The starting design was a nanobody (VHH) with no well-defined position on its target, the Rho GTPase-activating protein gacQ of Dictyostelium discoideum. All structures and binding outcomes described here were computed, not measured.

Target sequence: GSLPFLFEEELPTILVQTIDYLQLFGLQTPGIFRENGSLASIQSYRSLYDNDKPVNFPPHEAHVVASLLKAYLRELKVPLCTFEHYDMFIACESIADEKVKVELLKKVIAHLPPFNRKVMKYIFSFLQKVVENSNVNKMTPDALSIVFLPTILRPQANTDLEILQFTVEDSKSTKTLMSSILLNYDEIF

Starting nanobody: EVQLVESGGGLVQPGGSLRLSCAASGFNIEDSYAIGWVRRAPGKGEELVARIYPYSGSTSYADSVKGRFTISADISKNTAYLQMNSLRVEDTAVYYCARGPDYFYEDSWGYTLDYWGQGTLVTVSS

Computed backbone of the complex, before any changes:
């Protein structure tokens, strides 16, 4: 669902539980966030969360848990980066000077609703650890940008076809955007 | 420029075999991309039949082709392959090679795929 509370909301349970699991069991997993877990398992866990049932992840479920986290973010009614700031994020990609790009990204992220920024900080802090282990898990900043950015950044569109077409074209223009945020985390957050 | 070029389609009798090739250019298949084969039969939607992550060797298959089709990659030739054995009339389709960074759950292929080939026709008939 959407992120309805901006100042006093605790981090969503699914977000905390998936990231806690992945920090323990996912950092050394080759292709984490790129390879999907069992679709049946993902749907089963989604059903449990949707019905407010307890969820316990068994060992060796890293791909399932990573897929679940991405599905949660993708399915928010308003994406984490919001529709309002979409064009500003896209514009950052065209900036050739990395220092200038990072300064603008810091400003755009600072203008997000406070709770959205809090969630982004939390997620990207974790994703830094994924990148730090890229020699084993094979997930470079660029690889994460490809697989993860669509889960948090999308345009507001009137039809499913417009969403698909627009996202495909813009993903080609935003391939380094997440990399810039990840590599400059301390400066941006 | 990123390109994917399929080859190896054709006419084959039921029970026969074909090997499809997908030659990639503009990127290395060993990078963190998935390579998949998607088929489109007349009057039907798209079906992901096989996927490989060449960097890890991880593969997956649709239930409809499991045990009959084998996806593989040759990193030195920058090429992925689909070996199709025990072909059936229902395997008749245009087969597309596609690149994607991730396979989203269920039907998310179009959202996560960024390049597609032109397709190669496989016809299975007596």
């Amino acid at each position: 669902g959407s992120l309805p509370f901006l100042f006093e909301e605790e981090l969503p349970t699914i977000l905390v539980q998936t990231i806690d699991y992945l920090q323990l069991f996912g950092l050394q997993t080759p292709g984490i966030f790129r390879e999907n877990g069992s679709l049946a398992s993902i749907q089963s866990y989604r059903s449990l969360y949707d019905n407010d049932k307890p969820v316990n992840f068994p060992p060796h479920e890293a791909h399932v848990v990573a897929s679940l986290l991405k599905a949660y973010l993708r399915e928010l009614k308003v994406p984490l980066c919001t529709f309002e700031h979409y064009d500003m994020f896209i514009a950052c990609e065209s900036i050739a000077d990395e220092k200038v790009k990072v300064e603008l990204l810091k400003k755009v992220i600072a203008h997000l609703p406070p709770f959205n920024r809090k969630v982004m900080k939390y997620i990207f802090s974790f994703l830094q650890k994924v990148v730090e282990n890229s020699n084993v898990n094979k997930m470079t900043p660029d690889a994460l940008s490809i697989v993860f950015l669509p889960t948090i950044l999308r345009p507001q569109a009137n039809t499913d076809l417009e969403i698909l077409q627009f996202t495909v074209e813009d993903s080609k223009s935003t391939k380094t955007l997440m990399s810039s945020i990840l590599l400059n985390y301390d400066e941006i957050f | 420029e990123v390109q994917l070029v399929e080859s190896g389609g054709g006419l084959v009798q039921p029970g026969g075999s074909l090997r499809l090739s997908c030659a990639a250019s503009g990127f290395n298949i060993e990078d963190s991309y998935a390579i998949g084969w998607v088929r489109r039969a007349p009057g039907k939607g798209e079906e992901l039949v096989a996927r490989i992550y060449p960097y890890s060797g991880s593969t997956s298959y649709a239930d409809s082709v499991k045990g009959r089709f084998t996806i593989s990659a040759d990193i030195s030739k920058n090429t992925a392959y689909l070996q199709m054995n025990s072909l059936r009339v229902e395997d008749t389709a245009v087969y597309y090679c596609a690149r994607g960074p991730d396979y989203f759950y269920e039907d998310s292929w179009g959202y996560t795929l960024d390049y597609w080939g032109q397709g190669t026709l496989v016809t299975v008939s007596s």

Residues are numbered sequentially along each chain, not by an antibody scheme.

## Variant 1

The first mutations were aspartate 31 to glutamate and tyrosine 33 to phenylalanine in the binder's CDR1 loop, and leucine 113 to phenylalanine in CDR3. Predicted binding stayed equally poor, and the starting sequence remained the working design.

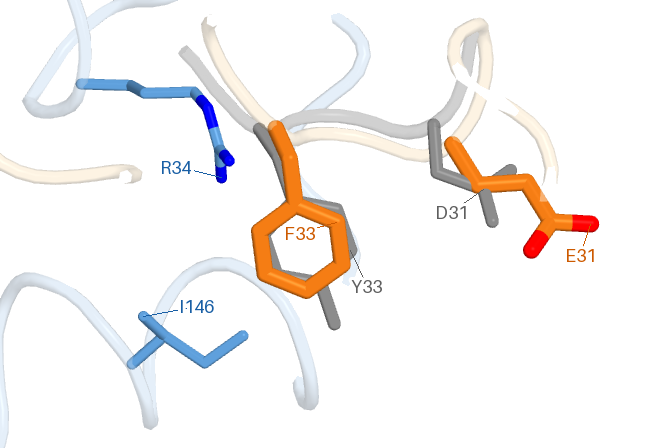
Tyrosine 33 to phenylalanine and aspartate 31 to glutamate, with old side chains gray, new ones orange, and target Arg34 and Ile146 blue. In every panel, a dashed line is a polar contact in that particular model; the text goes by what most predictions agree on, which may be fewer bonds.

## Variant 2

Serine 32 to threonine, in CDR1, was paired with leucine 113 to phenylalanine. The result was no better a predicted binder, still lacked a reliable placement, and was dropped.

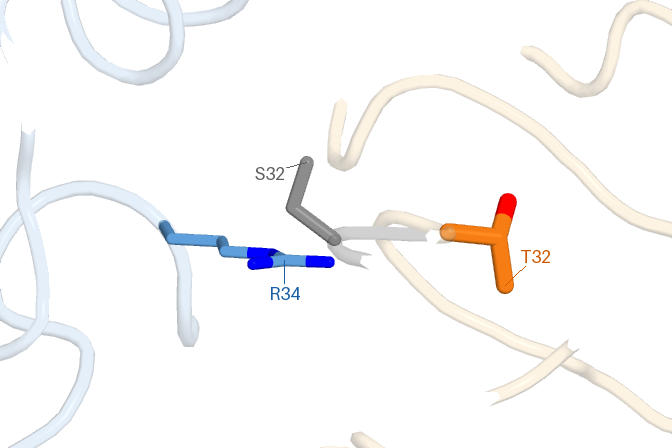
Serine 32 to threonine near target Arg34, with the old binder overlaid on the new pose.

## Variant 3

CDR3 received proline 101 to tyrosine, tyrosine 103 to glutamate and phenylalanine 104 to isoleucine. Predicted binding was as poor as before and the placement still uncertain, but this variant became the working design.

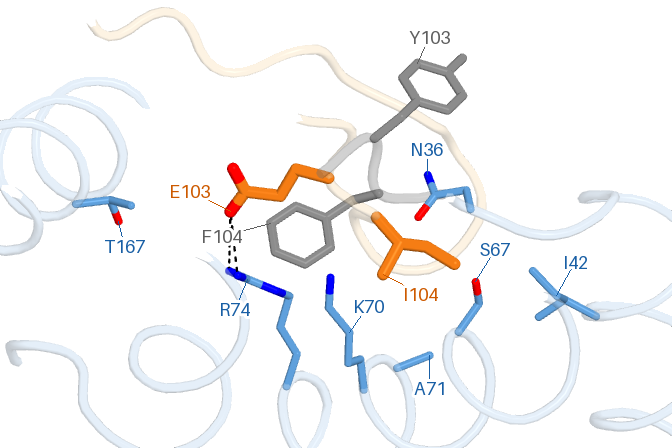
Phenylalanine 104 to isoleucine and tyrosine 103 to glutamate, with target residues including Asn36, Lys70 and Arg74.

## Variant 4

Glycine 36 to histidine in CDR1 accompanied glutamate 106 to glycine in CDR3. The pair neither improved predicted affinity nor settled the binder's position, and was set aside.

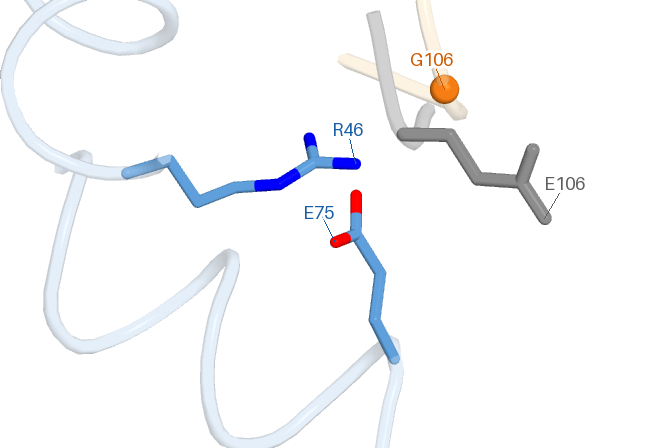
Glutamate 106 to glycine, with target Arg46 and Glu75.

## Variant 5

Glutamate 106 to glycine was next combined with glycine 110 to tyrosine and leucine 113 to phenylalanine, all in CDR3. The variant was predicted to bind about the same, again without dependable contacts, and was not kept.

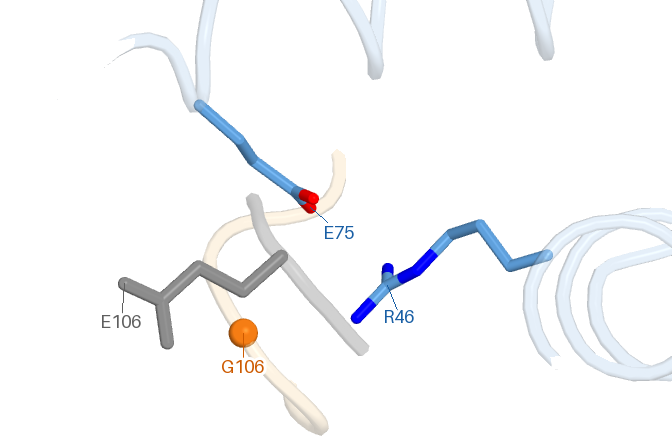
Glutamate 106 to glycine beside target Arg46 and Glu75.

## Variant 6

Tyrosine 105 to tryptophan enlarged an aromatic side chain in CDR3. Predicted binding remained poor and the orientation unresolved, so tyrosine stayed.

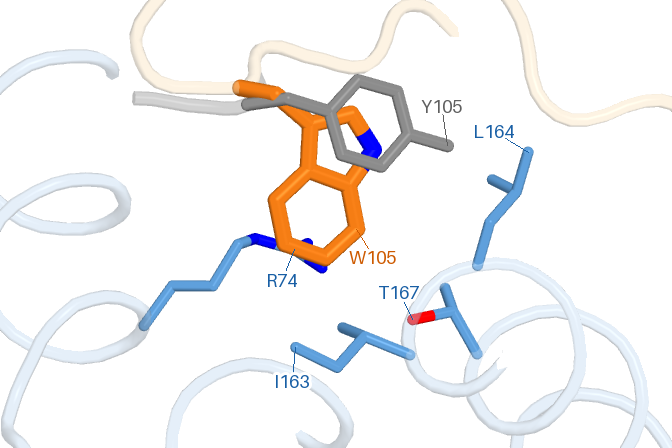
Tyrosine 105 to tryptophan, with target Arg74, Ile163, Leu164 and Thr167.

## Variant 7

Threonine 112 to leucine and tyrosine 115 to histidine altered the end of CDR3. This gave an equally poor predicted binder with no settled position, and both were discarded.

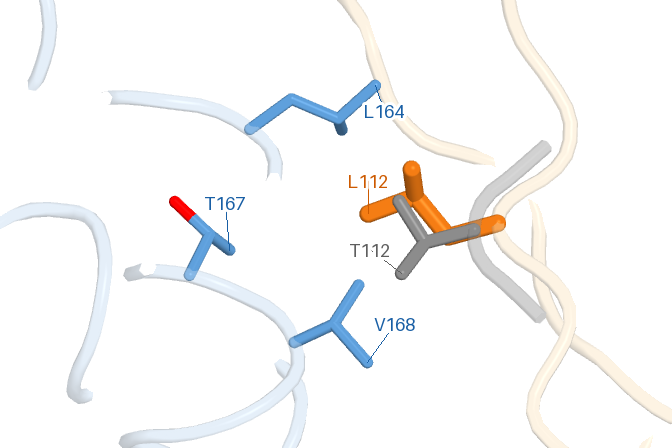
Threonine 112 to leucine, with target Leu164, Thr167 and Val168.

## Variant 8

Glutamate 106 to glycine and threonine 112 to leucine were tried together. Predicted affinity was no higher, no clear interface formed, and the working design stood.

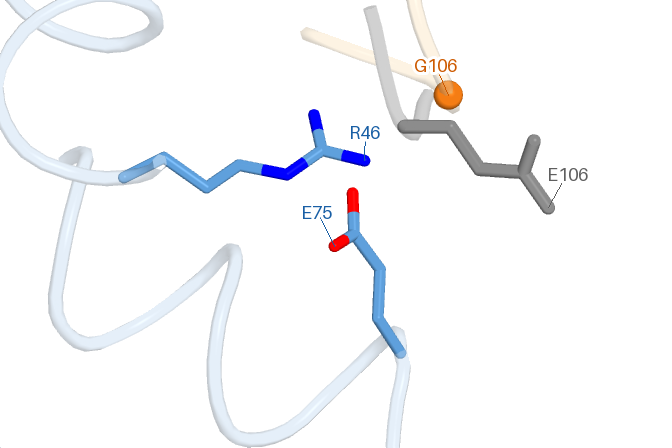
Target Arg46 and Glu75 alongside the binder's glutamate 106 to glycine mutation.

## Variant 9

Glutamate 106 to glycine, tryptophan 109 to threonine and glycine 110 to tyrosine changed CDR3 residues that so far had no reliable contacts. Predicted affinity increased, and this became the working design.

The binder now had a defined position. Its Tyr110 lay against target Leu164, Gly106 grazed target Leu39 and Gln43, and Thr109 made no lasting contact. Variant 5 had included Gly106 and Tyr110 without benefit, so removing the bulky tryptophan may have mattered, although the two variants also differed at position 113.

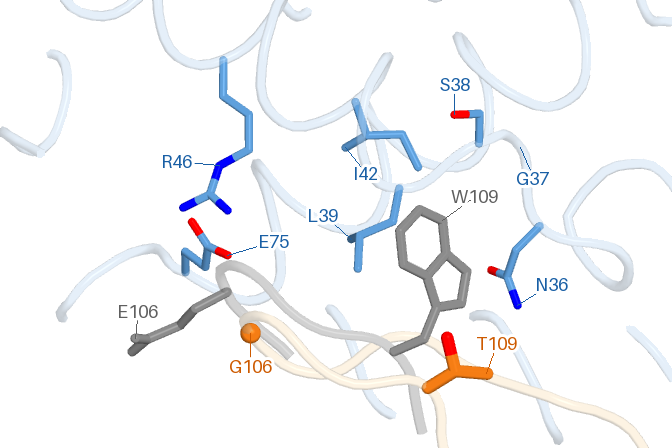
Tryptophan 109 to threonine and glutamate 106 to glycine, with target residues including Asn36, Leu39 and Arg46.

## Variant 10

The mutations were glutamate 30 to tyrosine, serine 32 to tyrosine, tyrosine 33 to glutamine and aspartate 102 to leucine. In CDR1, Glu30 had formed a salt bridge with target Lys138, Ser32 had touched and hydrogen-bonded to target Arg34 and Lys138, and Tyr33 had rested on that arginine. In CDR3, the Asp102 backbone had hydrogen-bonded to target Asn36.

The variant was predicted to bind far worse and was rejected. It lost its defined position, probably because several polar contacts were disturbed at once, though no single mutation could be blamed.

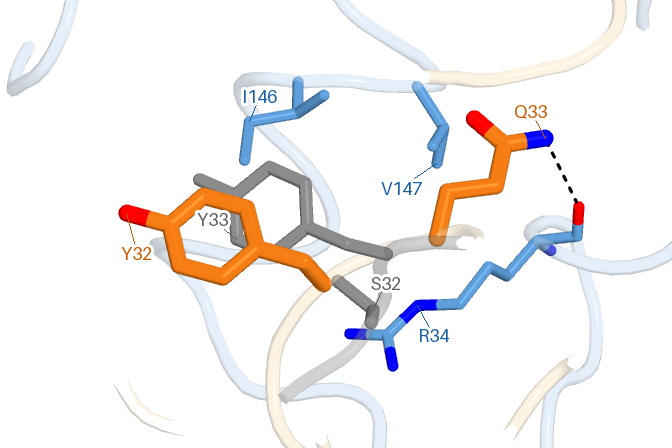
Serine 32 to tyrosine and tyrosine 33 to glutamine near target Arg34, Ile146 and Val147, with the old binder overlaid on the new pose.

## Variant 11

This variant combined glycine 36 to histidine, serine 60 to tyrosine in CDR2, tyrosine 110 to glycine, threonine 112 to phenylalanine and leucine 113 to phenylalanine. Of the old residues, only Tyr110 had steadily touched the target, at Leu164. A better predicted binder resulted, and all five mutations were carried forward.

Among the new residues, only Phe112 engaged the target, covering Leu164 and Val168. Burying this hydrophobic helix surface plausibly outweighed the lost packing of Tyr110 and Tyr105 on target Leu164, and of Ser32 and Tyr33 on target Arg34. However, Phe112 was not tested alone.

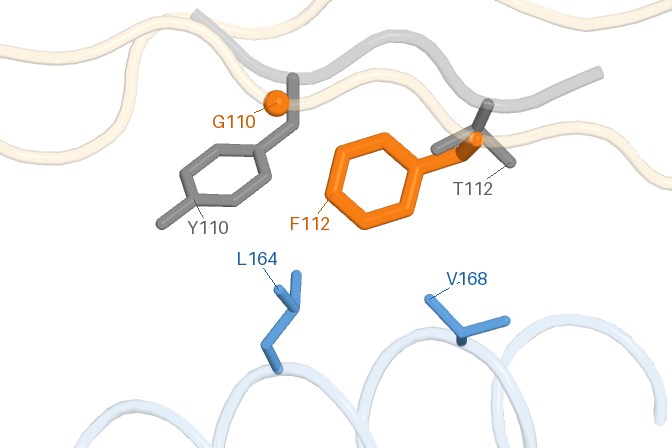
Threonine 112 to phenylalanine and tyrosine 110 to glycine, with target Leu164 and Val168.

## Variant 12

Serine 58 to tyrosine in CDR2 joined threonine 109 to valine and tyrosine 111 to serine in CDR3. Ser58 had brushed target Glu35, while the others had no steady partner. Predicted affinity decreased sharply, and the variant was dropped. The binder could no longer be placed reliably, perhaps because a large ring did not fit beside Glu35.

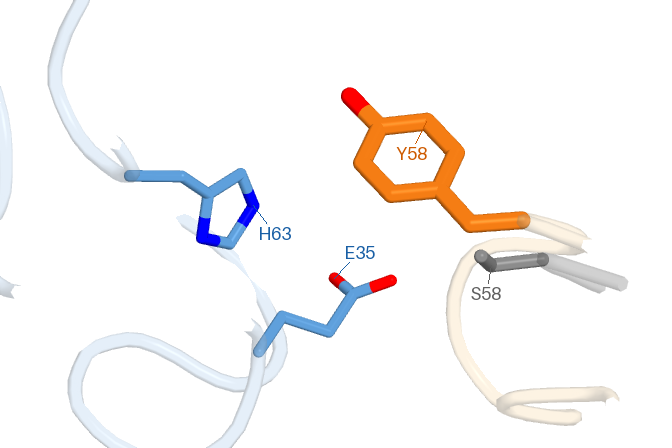
Serine 58 to tyrosine, with target Glu35 and His63.

## Variant 13

Tyrosine 101 to tryptophan was paired with tyrosine 111 to serine. Tyr101 had packed against target Arg34, Ile146 and Val147. Predicted binding hardly changed, and neither mutation was kept. Trp101 met the same residues, suggesting that either ring suited this site. Ser111 stayed clear of the target, and binder Tyr33 returned to Arg34.

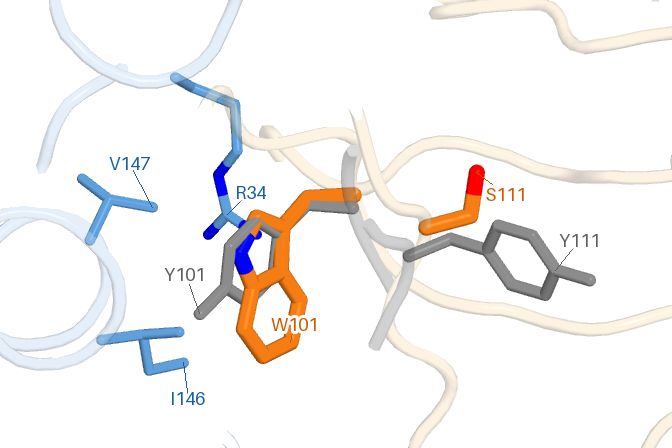
Tyrosine 101 to tryptophan and tyrosine 111 to serine, with target Arg34, Ile146 and Val147.

## Variant 14

Aspartate 31 to serine, threonine 109 to valine and tyrosine 111 to serine replaced residues without steady target contacts. The variant was predicted to bind about equally well and was not adopted. Val109 grazed target Asn36, and Tyr33 again met target Arg34. Because Val109 and Ser111 were tolerated here, Tyr58 became the likeliest cause of the loss in variant 12.

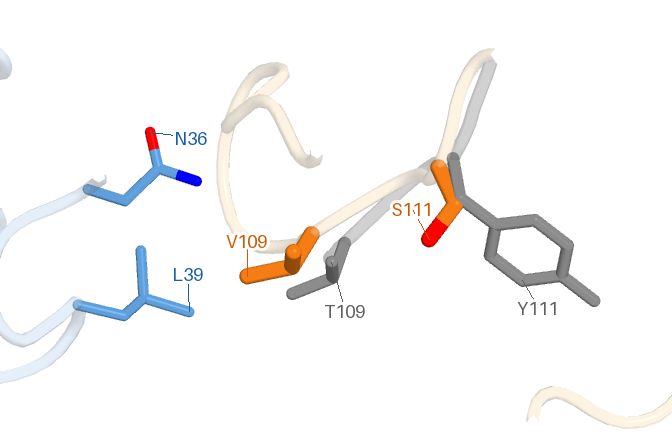
Threonine 109 to valine and tyrosine 111 to serine, with target Asn36 and Leu39.

## Variant 15

Aspartate 102 to asparagine accompanied threonine 109 to valine and tyrosine 111 to serine. Only Asp102 had engaged the target, through its backbone hydrogen bond to Asn36. Predicted affinity held roughly level, leaving the working design unchanged. Asn102 preserved the bond, which evidently needed no side-chain charge. Binder Glu30 gained a salt bridge to target Lys138, and Tyr33 a contact with target Arg34, without apparent benefit.

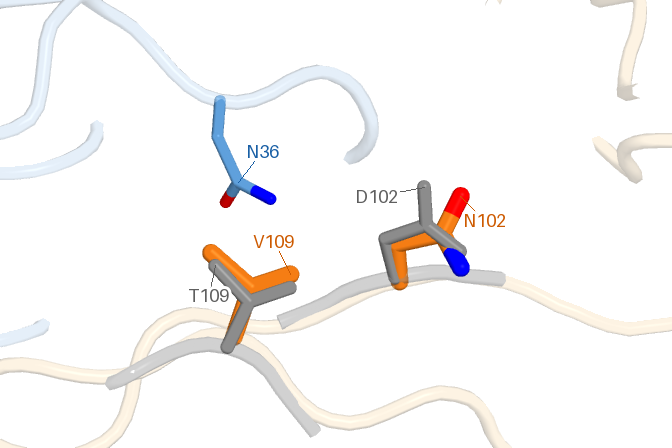
Aspartate 102 to asparagine and threonine 109 to valine, with target Asn36.

## Variant 16

Isoleucine 29 to phenylalanine in CDR1 was combined with glycine 110 to tyrosine, tyrosine 111 to serine and phenylalanine 112 to isoleucine. Only Phe112 had touched the target, at Leu164 and Val168. This variant was predicted to bind better and became the working design.

Ile112 kept the Leu164 contact but not Val168, while binder Tyr110 and Tyr105 also gathered on Leu164. Ser32 regained its packing against target Arg34, and Phe29 and Ser111 made no steady contacts. Several side chains may have buried the leucine better than one ring had, though the mutations' separate effects were unresolved.

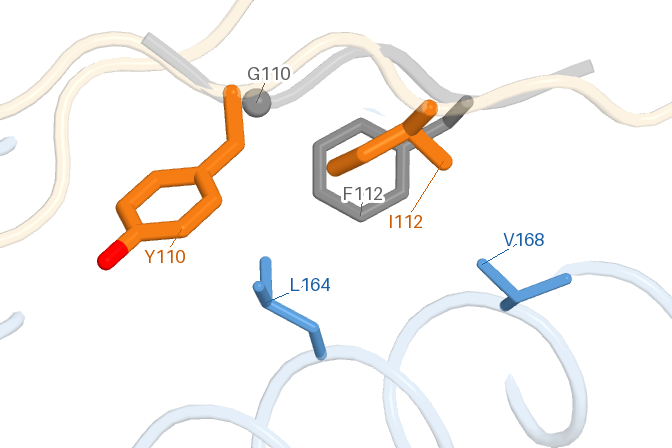
Phenylalanine 112 to isoleucine and glycine 110 to tyrosine, with target Leu164 and Val168.

## Variant 17

Isoleucine 35 to methionine, tyrosine 60 to serine and tyrosine 115 to histidine changed one residue in each CDR, none in steady contact with the target. The result was a poorer predicted binder and was rejected.

The new residues also stayed off the target. Binder Tyr105 gained packing on target Asp160 and a hydrogen bond to Thr167, but binder Ser32 lost its packing on target Arg34 and its bond to the Lys138 backbone. The mutations may have shifted the loops indirectly.

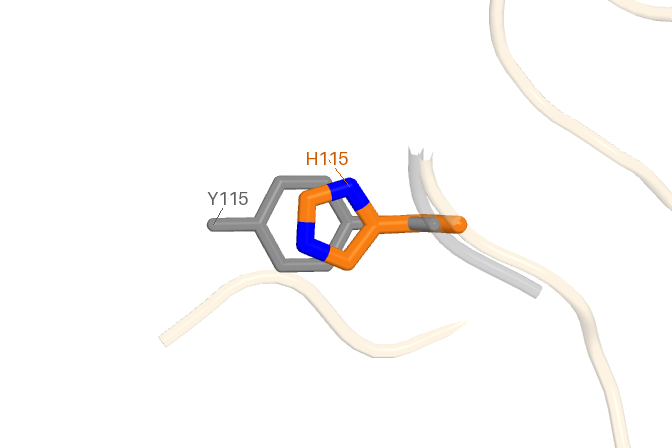
Tyrosine 115 to histidine, with no target residue close enough to show.

## The final design

Variant 16 was the best overall. It was predicted to bind far better than the starting design, with a moderately confident interface.

Final sequence: EVQLVESGGGLVQPGGSLRLSCAASGFNFEDSYAIHWVRRAPGKGEELVARIYPYSGSTYYADSVKGRFTISADISKNTAYLQMNSLRVEDTAVYYCARGYDEIYGDSTYSIFDYWGQGTLVTVSS

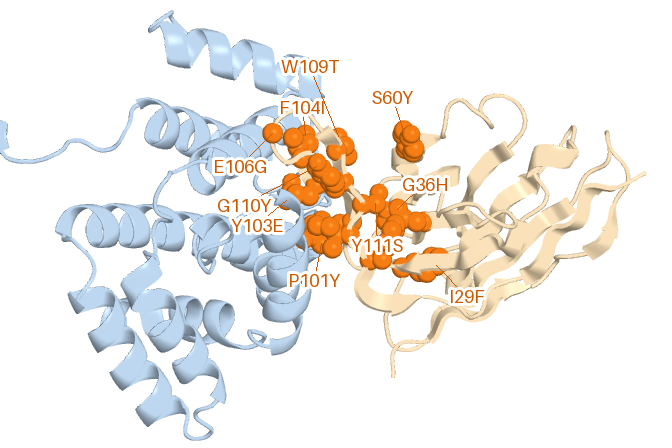
The final complex, with the target pale blue, the binder pale orange, and side chains that differ from the start as orange spheres.

The predictions favored a binder that held the target's Arg34 to Asn36 loop with all three CDRs. A small polar Ser32 hydrogen-bonded to target Arg34 and Lys138, aromatic residues at binder positions 33, 53, 55 and 101 packed around the loop, and Tyr55 and Ser56 hydrogen-bonded to target Glu35. Either tyrosine or tryptophan at 101 also covered target Ile146 and Val147.

On the target's helices, the favored CDR3 offered an acidic Glu103 to Lys70 and Arg74, a hydrophobic Ile104 to Leu39, and the Gly106 backbone to Gln43. Aromatic or aliphatic side chains at 105, 110 and 112 surrounded target Leu164.

The predictions argued against bulk at binder position 58, against replacing 30, 32, 33 and 102 together, and against assuming that residues outside the interface could be changed freely.